Q: What is the target, and where does the binder sit?

A: It is the DNA-binding protein HTa. The site spans strands and loops rich in lysine and arginine, against which an 83-residue minibinder lays its fourth strand and second helix. Every structure and outcome here is a computed prediction, not a laboratory measurement.

Q: Here is the target sequence: MVGISELSKEVAKKANTTQKVARTVIKSFLDEIVSQANGGQKINLAGFGIFERRTQGPRKARNPQTKKVIEVPSKKKFVFRASSKIKYQQ

And the starting binder, our current lead: MSVEEKLMRLAELALENVGRKFSVEVEGREVTAFLSEEGIIFVYINGWWRYAEIYEDEPSAYDIANALEDGLEYYKEFERLNQ

Modelled complex:
């Protein structure tokens, strides 16, 4: 598992800066994504993906075992959708 | 089974077995569900992570099934755009 410290080290190398500066920028960036999403914005990081906060309204669903229709209550959620432009290597 | 039934059963498996991946084939695609201990549902299509949801309160199997459906529908849009 790779965390912020390891990512900051590699980002610092690529950006020609210190790990301390890279870590501060990365943390501020992540905090801003959350802040903007909580404010109702979609955060579109071109080539990477979209973050947003959504409220799914109440809906009806069918229990597959009983076949009974139930009402599913609304749910607040934070969503990530990966960009179609991300190329995965196998 | 219908797509809805497959996704609901997959959601139930993920909810009952937090931290484990489960898969089903839906319309020629492998849909994988993984519910983390932190309460994040990760949705993989054909082995690749495409979608995730984090809930403010405990998800039901119906919430997870909806996340699987949304992830699959998002992936289908991806397929159309990359022809």
């Amino acid at each position: 598992m790779v965390g912020i410290s390891e990512l900051s080290k590699e980002v610092a190398k690529k950006a020609n800066t210190t790990q301390k500066v890279a870590r501060t920028v990365i943390k501020s960036f992540l905090d801003e994504i959350v802040s903007q999403a909580n404010g109702g914005q979609k955060i579109n990081l071109a080539g990477f993906g979209i973050f947003e906060r959504r409220t799914q309204g109440p809906r009806k669903a069918r229990n597959p075992q009983t076949k009974k229709v139930i009402e599913v209550p609304s749910k607040k959620k934070f969503v990530f959708r990966a960009s179609s432009k991300i190329k995965y290597q196998q | 089974m219908s797509v809805e039934e497959k996704l609901m059963r997959l959601a139930e498996l993920a909810l009952e077995n937090v931290g484990r991946k489960f898969s089903v084939e839906v319309e020629g695609r492998e849909v994988t569900a993984f519910l983390s201990e932190e309460g994040i549902i990760f949705v993989y299509i054909n082995g690749w992570w495409r979608y995730a949801e984090i809930y403010e309160d405990e998800p039901s199997a119906y919430d997870i099934a909806n996340a699987l459906e949304d992830g699959l529908e998002y992936y289908k849009e991806f397929e159309r755009l990359n022809q």

Could you tell me whether the binder mutations p.Glu56Phe/p.Tyr74Arg/p.Phe78Met improve affinity?

A: No, predicted affinity drops sharply. In the lead, loop residue Glu56 forms a salt bridge with target Arg53, while Tyr74 and Phe78 on the second helix rest against target Arg81, Ala82 and Ser84. The variant cannot be placed reliably, and no single mutation can be blamed.

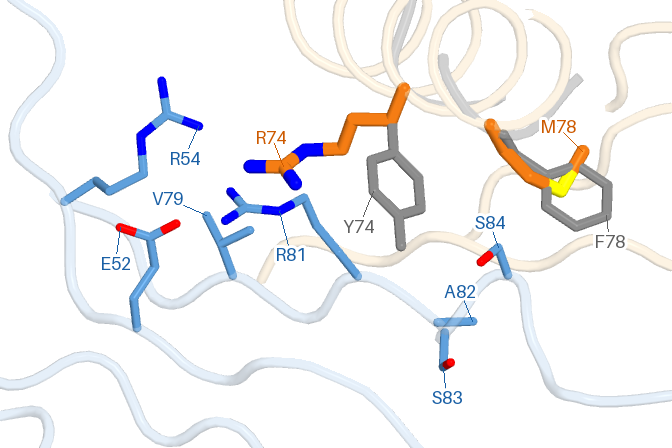
Binder p.Tyr74Arg/p.Phe78Met is overlaid on the earlier pose near target Arg81, Ala82 and Ser84, with old side chains gray, new ones orange and target residues blue. Dashes in these pictures mark polar contacts in a single prediction; the text follows the consensus of the predictions, so the two can differ.

Q: Does p.Ile54His reduce the binder's affinity?

A: No, predicted affinity stays about the same. This fourth-strand position loses its packing against target Phe78 but keeps their backbone hydrogen bond, which may matter more. The starting design remains the current lead.

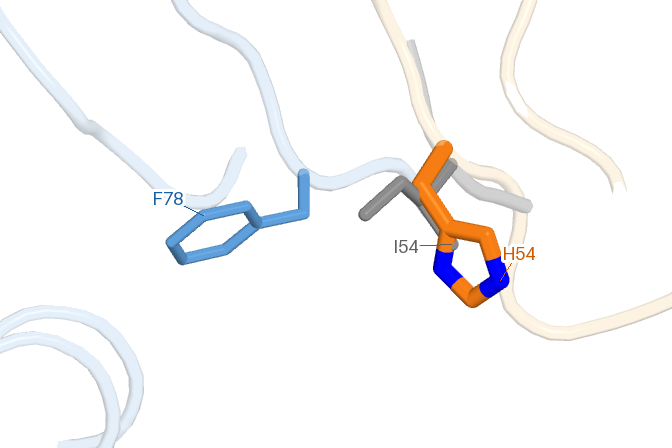
Binder p.Ile54His is shown beside target Phe78.

Q: Is p.Glu56Asp expected to enhance or reduce affinity?

A: It is expected to enhance it, and becomes the current lead. The shorter acid keeps the salt bridge to target Arg53, plus the packing and backbone hydrogen bond with target Lys76. Binder Tyr74 stops packing against target Ala82, so the contacts do not explain the gain.

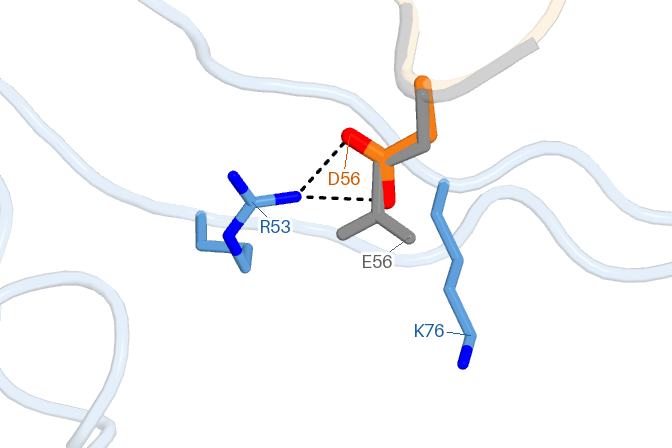
Binder p.Glu56Asp is shown with target Arg53 and Lys76.

Q: Tell me whether the p.Ala67Val variant gains or loses affinity.

A: It loses a great deal in the prediction. Binder Ala67, on the second helix, has no steady target contact, yet valine leaves the binding arrangement uncertain. Its branched side chain may crowd the binder's fold or suit the helix poorly.

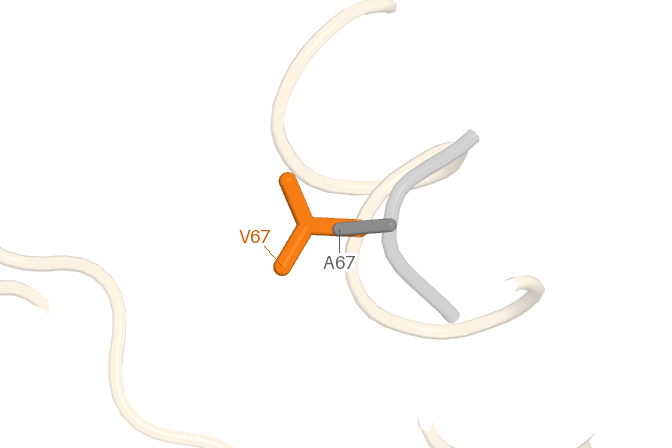
Binder p.Ala67Val is shown with no target residue nearby.

Q: Describe the change in predicted affinity from p.Asp70Glu.

A: It holds roughly steady. Asp70 on the binder's second helix pairs with target Lys77, and the longer glutamate also reaches target Arg54. The added salt bridge brings no clear benefit, so the lead is unchanged.

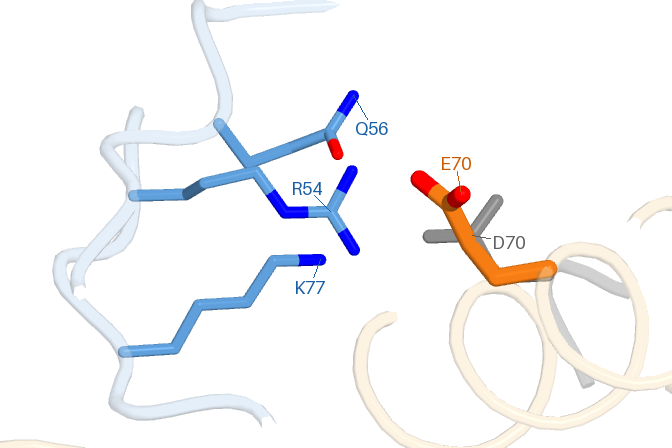
Binder p.Asp70Glu is shown with target Arg54, Gln56 and Lys77.

Q: Does the p.Glu5Asp variant bind less or more avidly than the current lead?

A: About equally, as modelled, so it is not kept. Glu5 on the binder's first helix only grazes target Lys67 in the lead. Aspartate forms a salt bridge with target Arg62 instead, exchanging one positive neighbour for another.

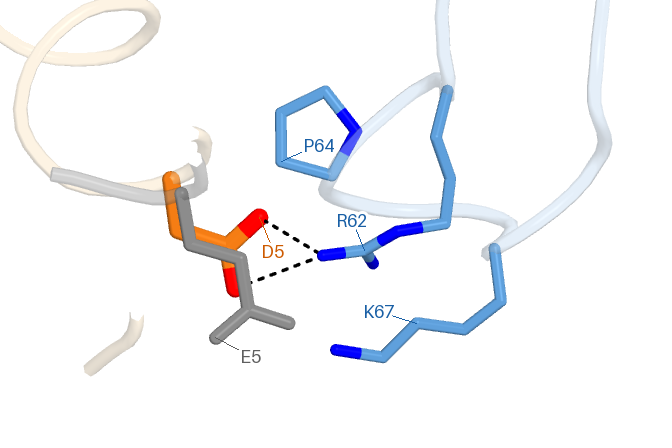
Binder p.Glu5Asp is shown with target Arg62, Pro64 and Lys67.

Q: Does the trial of p.Tyr62Glu/p.Tyr74Glu/p.Phe78Glu improve affinity?

A: No, predicted affinity drops steeply, and no dependable complex emerges. Binder Tyr62 lies against target Ala61, Asn63, Ile70 and Val72, while the other two helix rings cover target Arg81 and Ser84. Negative charge apparently cannot replace this combined packing, even on a positive target.

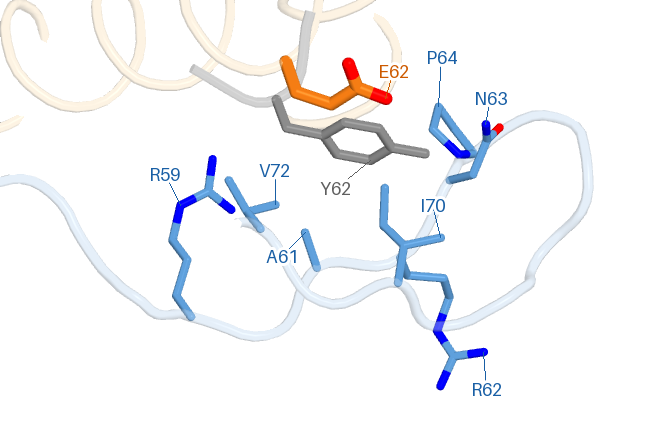
Binder p.Tyr62Glu is shown among target Ala61, Asn63, Ile70 and Val72.

Q: Does p.Trp48Met/p.Ile54Trp/p.Pro59Trp reduce affinity?

A: Yes, the predicted reduction is large. On the lead's strand, Trp48 touches target Tyr88 and Ile54 pairs its backbone with target Phe78; loop residue Pro59 brushes target Lys75. The variant has no trustworthy placement. Added bulk or the lost ring could be responsible, but this trial cannot separate them.

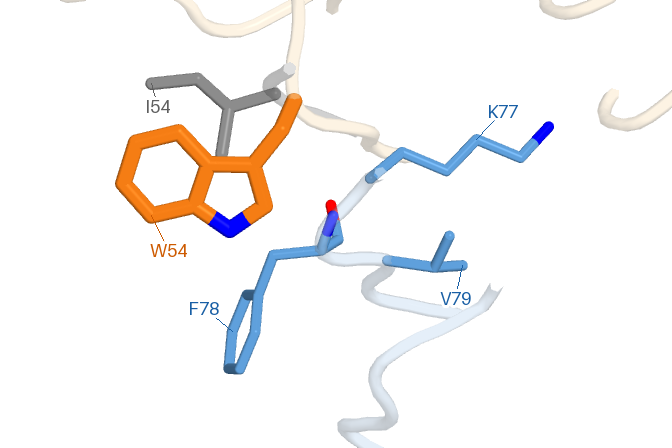
Binder p.Ile54Trp is overlaid on the earlier pose beside target Lys77, Phe78 and Val79.

Q: Should we expect p.Tyr51Phe/p.Asp56Thr/p.Tyr62Gln to enhance or reduce affinity?

A: Expect a strong reduction, with the binder's position unresolved. Binder Tyr51, a strand residue against target Val79 and Arg81, loses its hydroxyl. Asp56 loses the charge that pairs with target Arg53, and Tyr62 loses its ring. The latter two seem likelier causes, though neither is isolated.

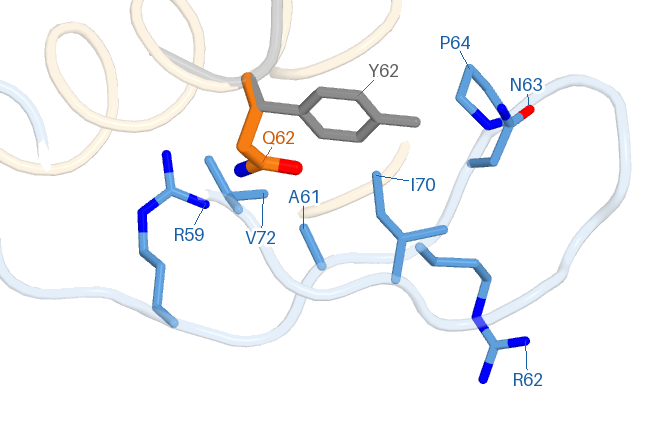
Binder p.Tyr62Gln is overlaid on the earlier pose near target Ala61, Asn63, Ile70 and Val72.

Q: Does p.Trp49Phe/p.Glu53Ala/p.Asp70Glu gain or lose affinity?

A: It gains predicted affinity, and all three mutations join the current lead. On the binder's strand, Trp49 touches target Phe80, whereas the smaller Phe49 also meets target Ala82 and Tyr88. Ala53 gives up glutamate's salt bridge to target Lys77 and most of its packing, while Glu70 pairs with target Arg54 and Lys77.

Elsewhere, binder Tyr44 meets target Gln90, and binder Asp63 hydrogen-bonds to target Gln56. Since p.Asp70Glu alone changes little, the gain probably needs at least one of its companions.

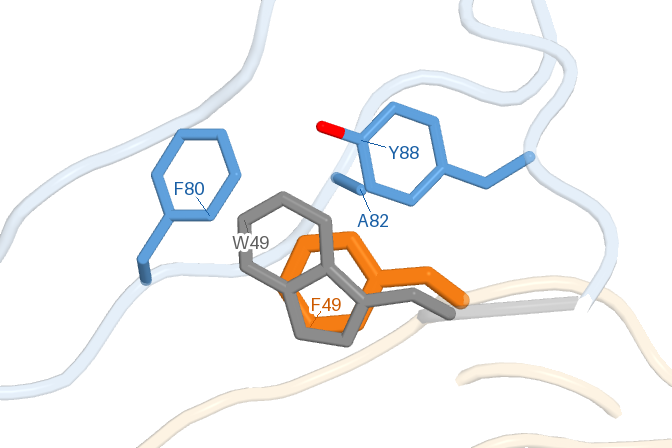
Binder p.Trp49Phe is shown with target Phe80, Ala82 and Tyr88.

Q: How does predicted affinity change with p.Leu81Glu?

A: It holds about steady, and the lead stays. Neither side chain at this position on the binder's second helix contacts the target consistently. Binder Tyr44 loses its contact with target Gln90 at little apparent cost.

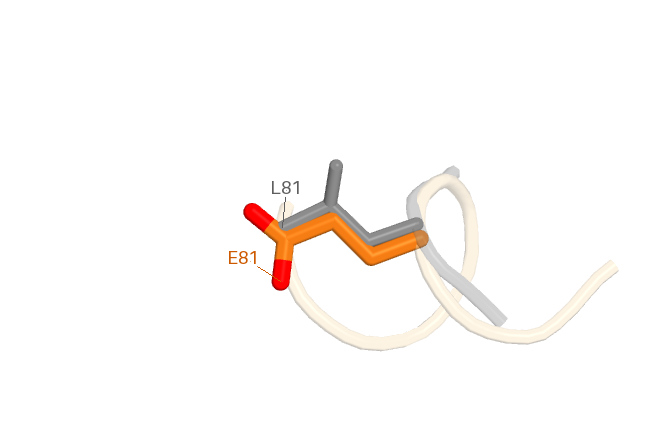
Binder p.Leu81Glu is shown with no target residue nearby.

Q: Does p.Glu70Tyr bind less or more avidly than the current lead?

A: Less avidly, by prediction. The ring only skims target Gln56 and Lys77, and the salt bridges to target Arg54 and Lys77 disappear. A new hydrogen bond from binder Tyr51 to that lysine seems not to compensate, suggesting that position 70 needs its negative charge. Glutamate stays.

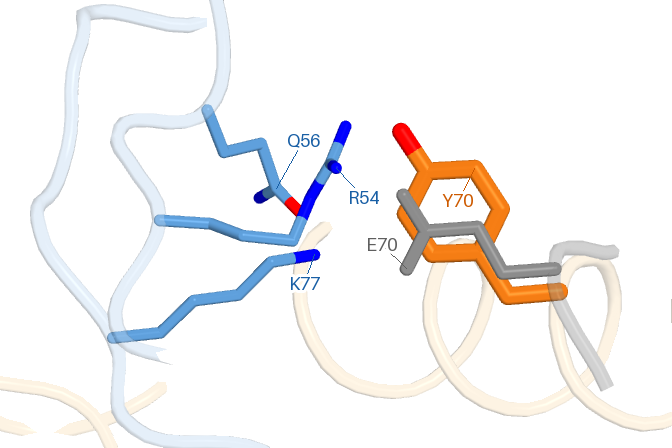
Binder p.Glu70Tyr is shown with target Arg54, Gln56 and Lys77.

Q: Can you tell me whether p.Asn66Ile improves affinity?

A: Yes, predicted affinity improves, making this the current lead. This second-helix position gives up a hydrogen bond to target Gln56, keeps packing against target Gln56 and Arg59, and now reaches target Val72. Binder Tyr55 also gains packing and a hydrogen bond with target Gln56, and binder Glu69 pairs with target Arg59. Isoleucine plausibly suits the nonpolar valine while its neighbours satisfy the polar groups.

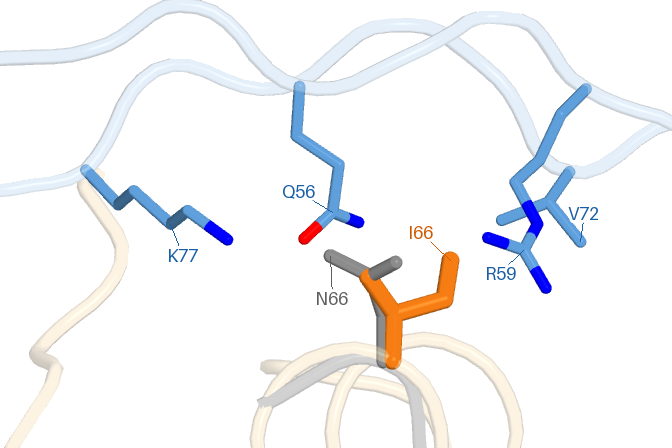
Binder p.Asn66Ile is shown with target Gln56, Arg59 and Val72.

Q: Does p.Glu12Trp reduce affinity?

A: No, predicted affinity is much the same, and the lead stays. Glu12 on the binder's first helix only brushes target Pro64 and Gln65, and tryptophan finds no lasting contact for its ring. Binder Tyr44 also loses its packing against target Tyr88.

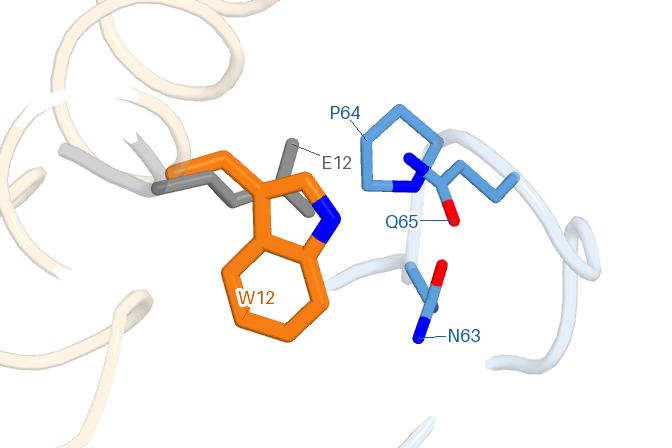
Binder p.Glu12Trp is shown near target Asn63, Pro64 and Gln65.

Q: Is p.Phe49Met expected to be enhancing or reducing?

A: It is expected to be neither, so Phe49 stays. Methionine keeps the contact with target Phe80 but trades packing against target Ala82 and Tyr88 for a backbone hydrogen bond to that tyrosine, which binder Tyr44 also stops touching. A flexible nonpolar side chain appears adequate here.

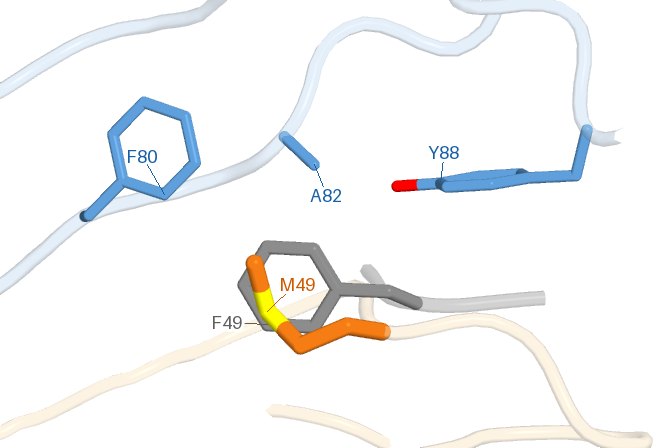
Binder p.Phe49Met is shown with target Phe80, Ala82 and Tyr88.

Q: Would p.Ile66Tyr bind less or more avidly than the current lead?

A: About equally in the prediction, so Ile66 stays. Tyrosine still lies against target Gln56 and Arg59 but misses Val72. Target Arg59 swaps its salt bridge from binder Glu69 to Asp63 and gains a backbone hydrogen bond with binder Tyr62, perhaps balancing the loss.

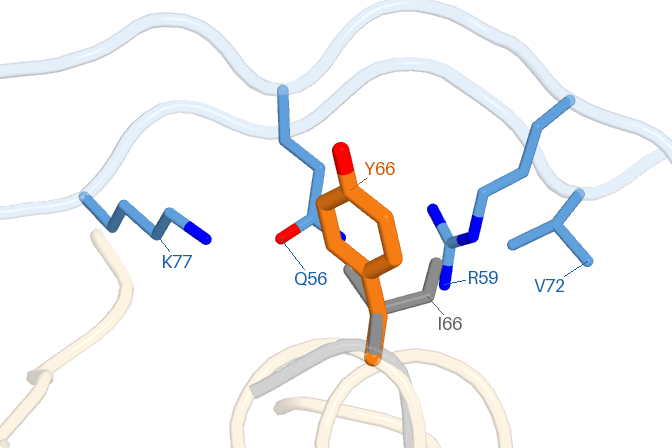
Binder p.Ile66Tyr is shown with target Gln56, Arg59 and Val72.

Q: Which design ranks best overall?

A: The one carrying p.Trp49Phe/p.Glu53Ala/p.Glu56Asp/p.Asn66Ile/p.Asp70Glu. It is predicted to bind far better than the start, with a confidently modelled interface.

Its sequence is: MSVEEKLMRLAELALENVGRKFSVEVEGREVTAFLSEEGIIFVYINGWFRYAAIYDDEPSAYDIAIALEEGLEYYKEFERLNQ

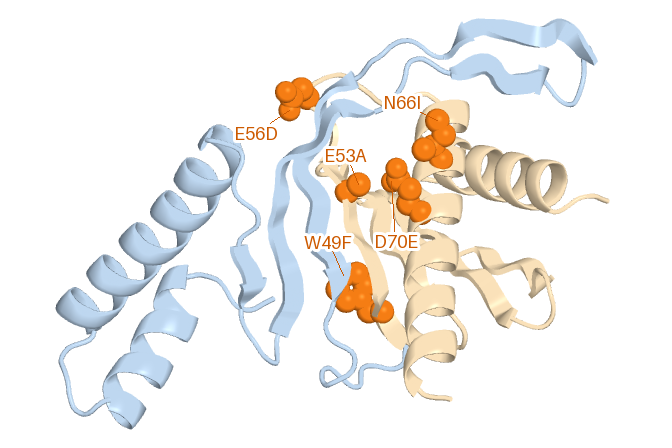
The whole complex shows the target in pale blue and the binder in pale orange, with side chains that differ from the start as orange spheres.

Q: What does this target want from a binder?

A: The predictions favor a paired strand, with the backbone at binder positions 50, 52, 54 and 56 bonded to target Ala82, Phe80, Phe78 and Lys76. They favor acids facing positive residues: aspartate at 56 for target Arg53, and an acid at 70 for target Lys77. For packing, they favor phenylalanine or methionine at binder position 49, and isoleucine or tyrosine at 66.

The binder's rings at 48, 62, 74 and 78 look worth keeping, though that evidence comes only from combined mutations. The predictions argue against valine at 67, tyrosine at 70 and trading the helix's rings wholesale for acids. The changes tried at peripheral positions 5, 12 and 81 offer little, and an extra salt bridge alone need not raise predicted affinity.